# A nanobody against a DUF4032 domain-containing protein

The target was a DUF4032 domain-containing protein from a Spirochaetaceae bacterium, possibly one domain of it. The site was largely helical and mixed aromatic and aliphatic side chains with acidic ones. All structures and outcomes described here were computed, and none was measured.

Target sequence: MNTVVEKIDAARTLSKMFAAEHLGFSRPDGWTLLAEHVDVHKYWLSRELDLNVSWDEAVFSWYETVMVPIKRVVDSWEFRSAFPRQSNGDLYLAVSDHWHYLKERNPAVAPEDAARSFVTHFGHGVARWFSRFLLP

Starting nanobody (VHH): QVQLQESGGGLVQPGGSLRLSCAASGSFFDVEVIGWYRQPPGKQREWVATINNEEGELYADSVKGRFAISRDNAKNTVYLQMNDLKPEDTAVYYCNAQDSGKFSWGQGTQVTVSS

Backbone model:
Amino acid sequence: MNTVVEKIDAARTLSKMFAAEHLGFSRPDGWTLLAEHVDVHKYWLSRELDLNVSWDEAVFSWYETVMVPIKRVVDSWEFRSAFPRQSNGDLYLAVSDHWHYLKERNPAVAPEDAARSFVTHFGHGVARWFSRFLLP
Amino acid sequence: QVQLQESGGGLVQPGGSLRLSCAASGSFFDVEVIGWYRQPPGKQREWVATINNEEGELYADSVKGRFAISRDNAKNTVYLQMNDLKPEDTAVYYCNAQDSGKFSWGQGTQVTVSS
């Protein structure tokens, strides 16, 4: 459910979950945007399960099945070298958007694969070049 | 992909207990989220409880304090301990595994709570 009050509460909940990680966003609405990605997951999960998924269940599923896999790649030395100026929060949002884009063409794309594809398409410098030729 | 099989359902009197098992073929180290769901007679399937790889547990309000979810990775099995059962807990219970956006459902086990 996506009322203004629920969105503010959702963003606040997420900022508390990630407080120790000090995620940065270039936009002041970064936490709200992240919460919207959870809402997209909630909608998809509700359809897959054929039931109305609660917000708490959606956050639990999203964190474990989407964010953790993306985080594993975004936090790698290779990824960081490709995006030295971008905050981790912005990178998570961008990779998640890229993942949804790729899934429109191939539903089997995993979040980790989308993160690696992101380096290939949008990375900078020599690291991006080597990612393109060194990946099978 | 994980294949799931539920067991442990049956007929029980109100106030009784049952322990459901969800056995998985394959390794649990790839399975990130396992949940229990139930479908009461004539109703939509509803969420019951969920467990992750890191001892995180989440429960629907209707079962908090009565049900406990747990996992035993050595046996590739997730359990649902159901205590203080009520007639409204009557349902087919299903387990579900989520693994990087992929889903596996079990076949279900019937739980009937009747005096």

Residues are numbered sequentially along each chain, without an antibody numbering scheme. Each trial made replacements in the template, the best binder design up to that point.

## The binder's loops and the target's helices

The first trial introduced E32Q/N52S/E57T. Of the starting design and this variant, the variant was predicted to bind far better. In CDR1, binder E32 had lain against target E64 and T65, whereas Q32 found no steady partner. In CDR2, S52 still touched target F60 and E64 but lacked the asparagine's hydrogen bond, and binder T57 grazed F60. Removing two negative charges near an acidic surface may have helped, although no replacement could be credited alone. The variant became the template.

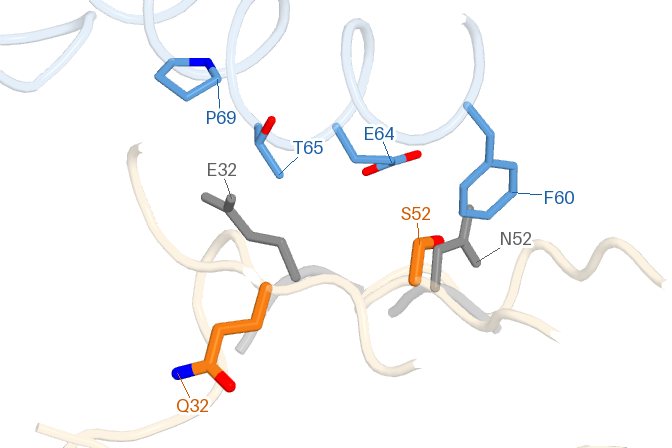
N52S and E32Q near target F60, E64 and T65, with old side chains in gray, new ones in orange and target residues in blue. In every panel, a dashed line is a polar contact in that particular model; some don't hold up in repeat predictions, and the text doesn't count them.

With L58R in place, the modelled binding was far worse than the template's. This CDR2 leucine had rested against target D56 and F60. Arginine kept only F60 and formed no salt bridge with the nearby acids, while binder V33 also lost F60. A compact hydrophobic group apparently suited this spot, and L58 stayed.

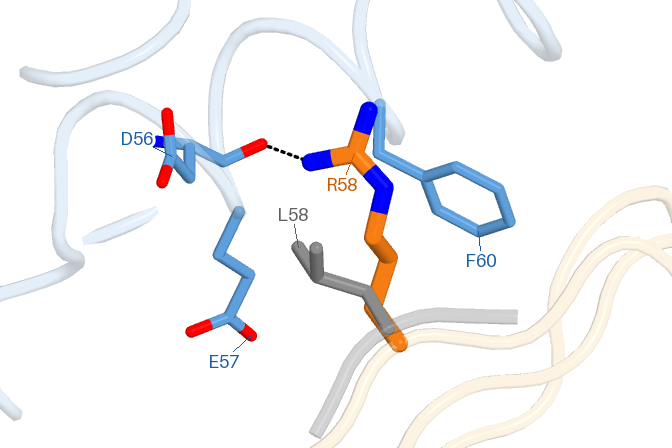
L58R beside target D56, E57 and F60.

Checked computationally, G101F made little difference. The CDR3 glycine had only brushed target W44, and the phenylalanine lay against target V109, outside the main site. The new contact brought no evident benefit, so the template was unchanged.

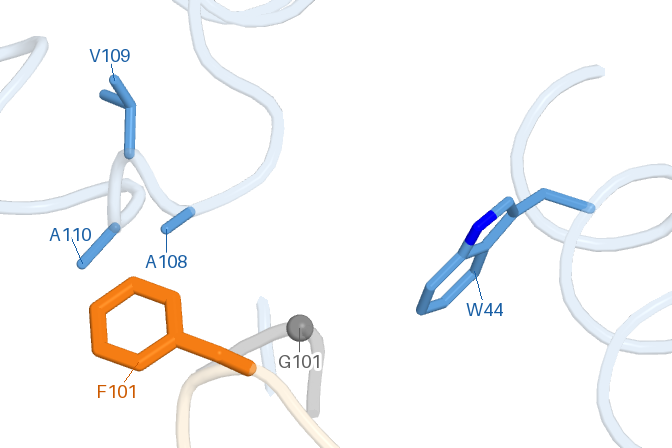
G101F with target W44, A108, V109 and A110.

## The surface around target F60 and E64

For I34T/G56R, the calculation gave tighter binding. Position 34 in CDR1 had no steady target contact before or after. In CDR2, G56 had scarcely reached target F60, but R56 lay along that ring and formed a salt bridge with target E64. Binder S52 also gained a hydrogen bond to E64. Arginine, a long chain with a charged tip, suited an aromatic residue beside an acid and was the likelier contributor. Both replacements were carried forward.

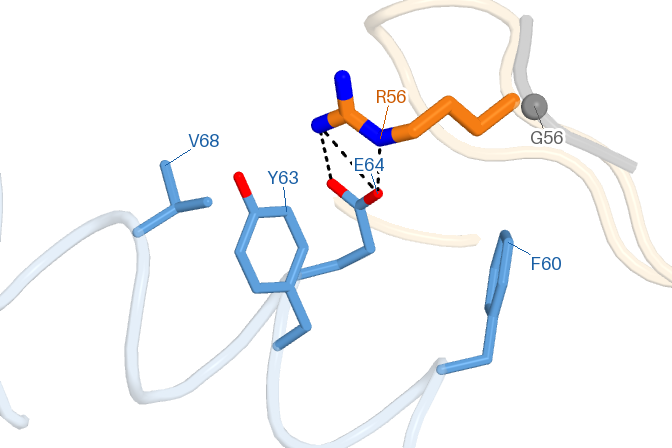
G56R near target F60, Y63 and E64.

When Q32S/T50V was modelled, the complex was about as stable as before. In the current template, Q32 touched target T65 and hydrogen-bonded to the backbone of target E64; serine kept only the T65 contact. V50 in CDR2 met target F60 as threonine had, and binder S52 lost its hydrogen bond. These polar bonds seemed dispensable in this combination, which was not adopted.

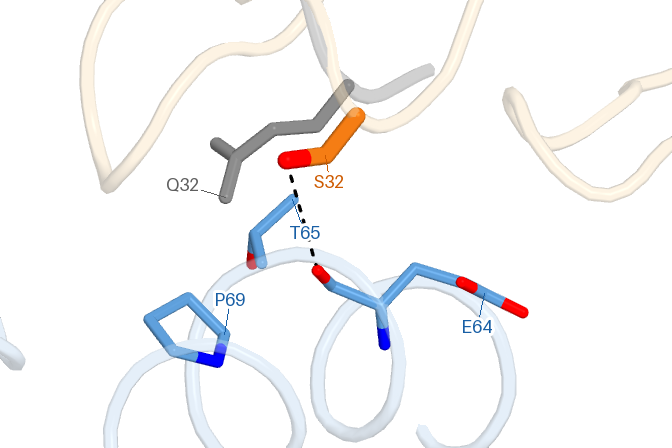
Q32S beside target E64, T65 and P69.

Between the template and the V33L variant, the predicted advantage went to the variant. The CDR1 valine had touched target F60 and E64, and the longer leucine also reached S61 and T65. Binder E54 gained a salt bridge with target R72, and binder R56 settled against E64, although S52 left F60. Leucine probably filled the space along the helix better and helped seat CDR2. It entered the template.

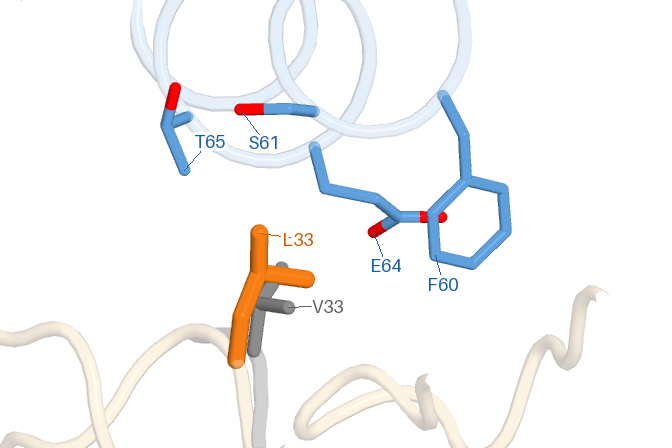
V33L against target F60, S61, E64 and T65.

With S52H, the target was predicted to be engaged far less well. Histidine remained against target E64 but lost the serine's hydrogen bond to it. Other variants lost that bond at little cost, so the ring's bulk was probably part of the problem. S52 was retained.

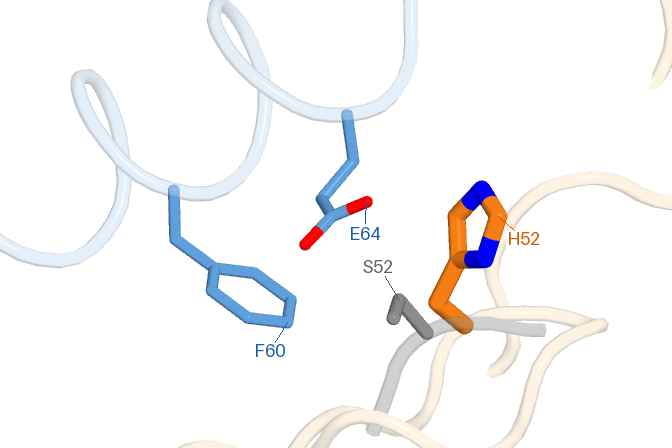
S52H near target F60 and E64.

R56L, tested in silico, looked like a downgrade. Arginine in the template touched target F60, Y63 and E64 and paired with the charge of E64. Leucine kept only F60, and binder S52 lost its hydrogen bond. A new hydrogen bond from binder framework R45 to the backbone of target L49 did not compensate. Hydrophobic contact alone appeared insufficient, and R56 stayed.

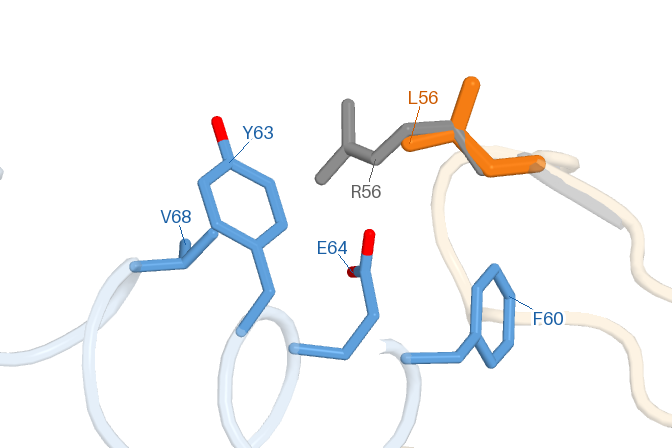
R56L with target F60, Y63 and E64.

Computed binding for L33I/S52N/E54D was far weaker. I33 no longer reached target T65, and the shorter D54 lost the salt bridge with target R72. N52 kept a hydrogen bond to target E64 and touched F60, while binder R56 lay less closely against E64. Binder Q98 gained a hydrogen bond to target S61. These chemically conservative replacements altered reach and branching, which may have spoiled the fit, but their effects could not be separated. None was kept.

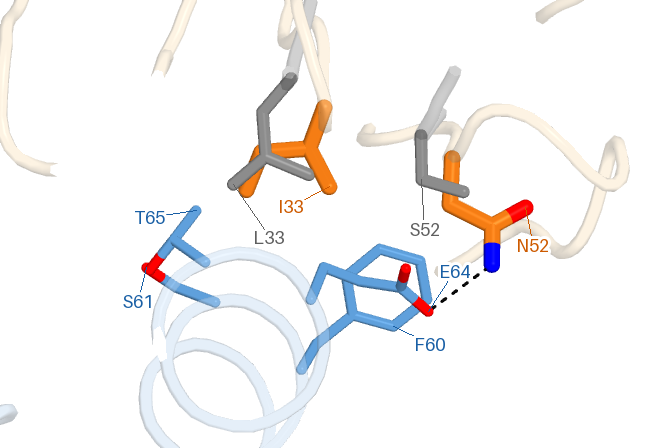
L33I and S52N beside target F60, S61, E64 and T65.

## CDR2 and the patch around target L49

When T50L/R56K/F103N was modelled, the complex was destabilized. L50 added target E57 to its F60 contact, but K56 touched only F60 and, despite its charge, formed no salt bridge. In CDR3, F103 had covered target W44, L45, E48 and L49, whereas the small, polar asparagine met only L49. The binder's S52 hydrogen bond and E54 salt bridge also disappeared, although Q98 bonded to target S61. Losses in either loop could have explained the result, and the template stood.

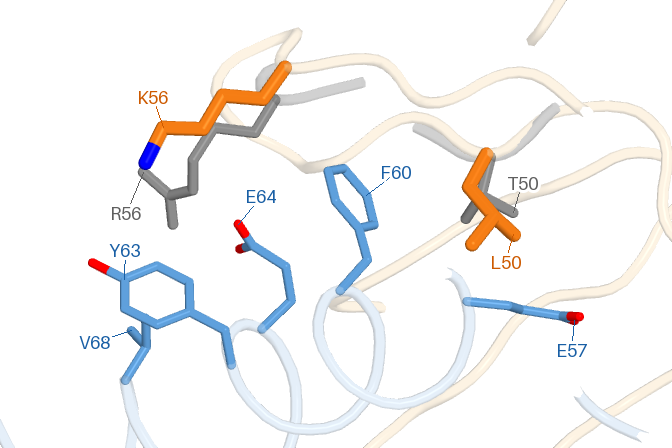
R56K and T50L near target E57, F60, Y63 and E64.

Of the template and the T50S/F103L variant, neither was predicted to bind better. S50 still touched target F60, and L103 kept target W44, E48 and L49 while losing L45. Binder Q98 bonded to target S61, but binder L33 and R56 loosened against T65 and E64, respectively. An aliphatic side chain seemed an adequate substitute for the ring at 103 in this pairing. The template was retained.

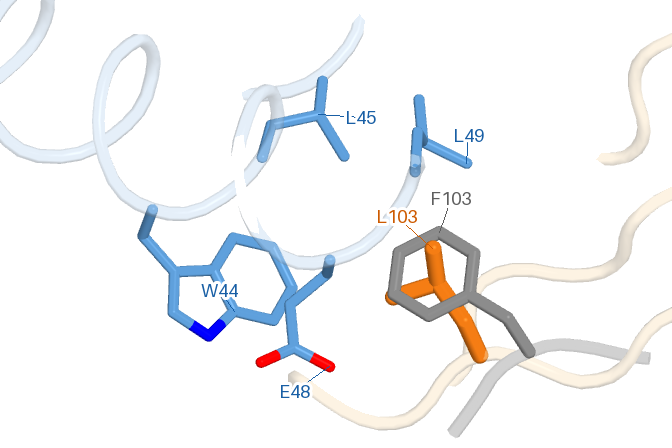
F103L against target W44, L45, E48 and L49.

With F103W in place, the target was expected to be bound about as well as before. Tryptophan kept target L45, E48 and L49 but lost W44, and binder framework Y37 lost L49. The patch apparently accommodated a larger ring without rewarding it, so F103 stayed.

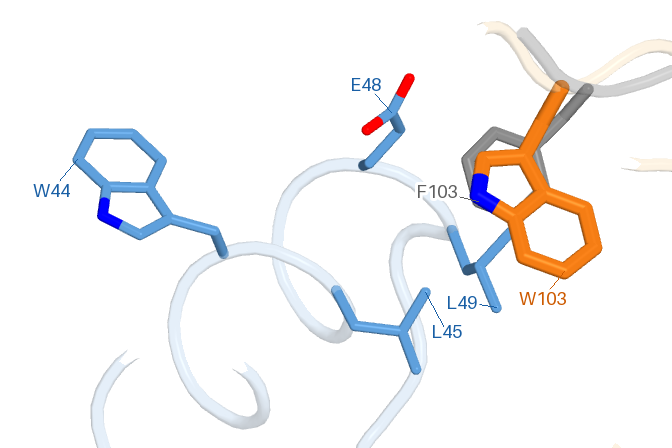
F103W with target W44, L45, E48 and L49.

In silico, R56H/F103Y came out worse. H56 touched target F60 and hydrogen-bonded to E64, but lacked the salt bridge and the reach to Y63. Y103 kept the same partners as tryptophan had, without target W44. Since that loss had been tolerated, position 56 was the likelier cause. Neither replacement was adopted.

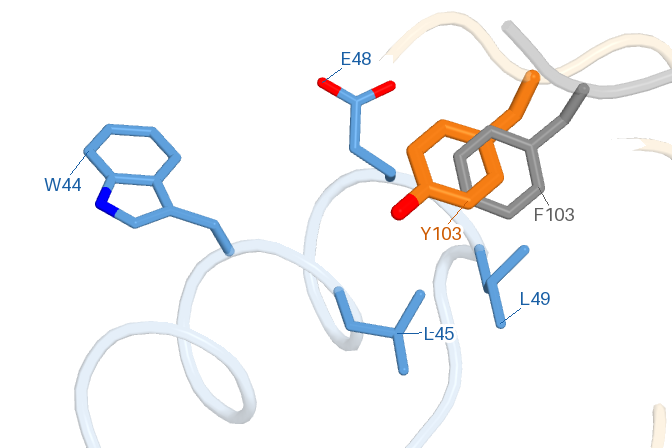
F103Y beside target W44, L45, E48 and L49.

The calculation for R56N/N96S/G101K gave much weaker binding. N56 kept target F60 but offered E64 only a neutral hydrogen bond and missed Y63. In CDR3, S96 gave up a faint contact with target L49, and K101 reached target A108 and bonded to its backbone. Binder F103 lost target W44 and E48. Weakening both regions together may have accounted for the size of the drop, and the template was kept.

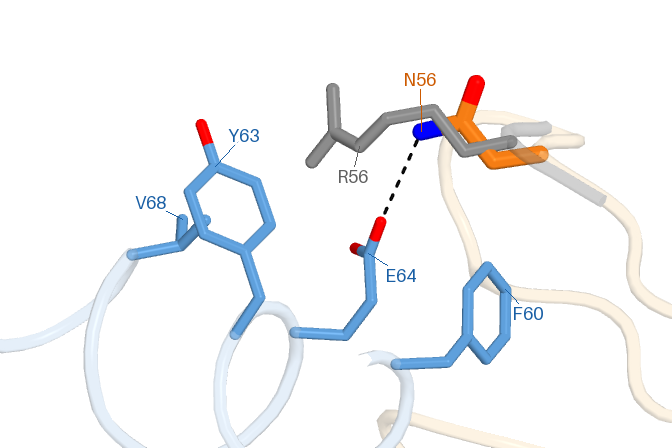
R56N near target F60, Y63 and E64.

Modelling S52Y greatly destabilized the complex. Tyrosine touched target F60 as well as E64, but the hydrogen bond to E64 vanished, as did binder E54's salt bridge with target R72. As with histidine, a ring here probably crowded CDR2. Serine remained.

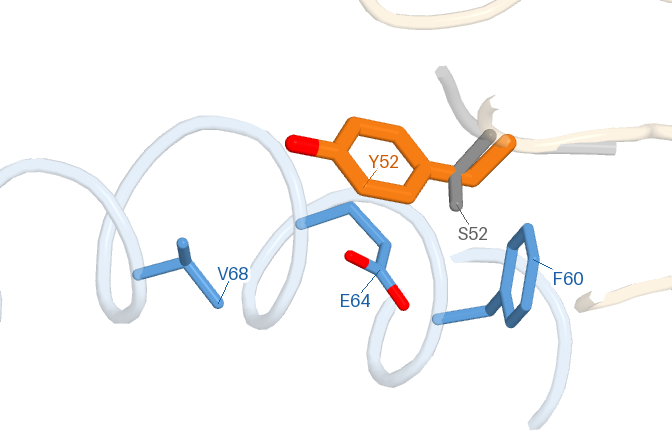
S52Y with target F60, E64 and V68.

Compared with the N96Q/F103E variant, the template was the better predicted binder. Q96 grazed target L49 much as asparagine had. E103 gave up the ring's nonpolar contacts and put a negative charge near target E48, while binder framework W105 lost L49. Repulsion and lost hydrophobic cover were the likely causes, and the variant was set aside.

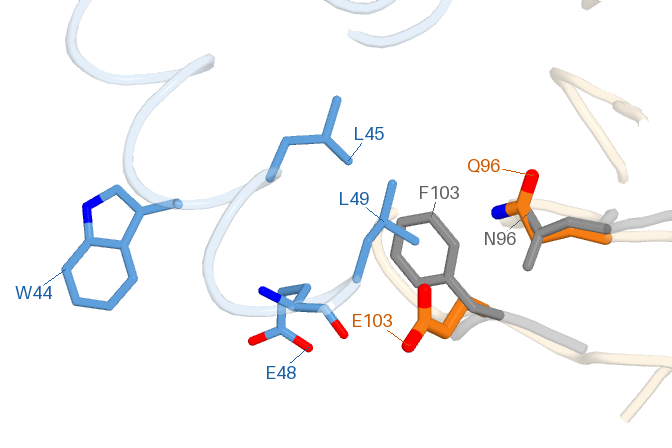
F103E and N96Q near target W44, L45, E48 and L49.

## The whole interface

The best design overall was the template established by V33L, carrying E32Q/V33L/I34T/N52S/G56R/E57T. It was predicted to bind far better than the starting nanobody, with a confidently modelled interface.

Final design: QVQLQESGGGLVQPGGSLRLSCAASGSFFDVQLTGWYRQPPGKQREWVATISNEERTLYADSVKGRFAISRDNAKNTVYLQMNDLKPEDTAVYYCNAQDSGKFSWGQGTQVTVSS

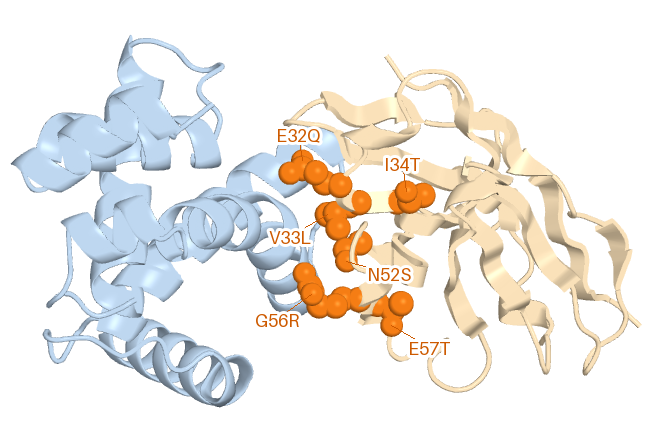
The final complex, with the target in pale blue, the binder in pale orange and side chains that differ from the start as orange spheres.

The predictions favored close cover of target F60 and polar partners for target E64. Binder L33 and L58 supplied the aliphatic contact, while R56 combined contact with F60 and Y63 with a salt bridge to E64. Every variant that replaced this arginine fared worse, including the one with lysine. Position 52 favored a small serine, and glutamate at 54 had the reach to pair with target R72. Serine, threonine and valine all appeared acceptable at 50.

Around target L49, the predictions favored a hydrophobic residue at binder position 103, whether phenylalanine, tryptophan or leucine. Framework Y37 and W105 shared that patch, with binder R45 against target L51 and binder W47 against target E57. The features to avoid were rings at 52, arginine at 58 and, on the evidence of combined replacements, acids at 32 or 57 and small polar or acidic side chains at 103.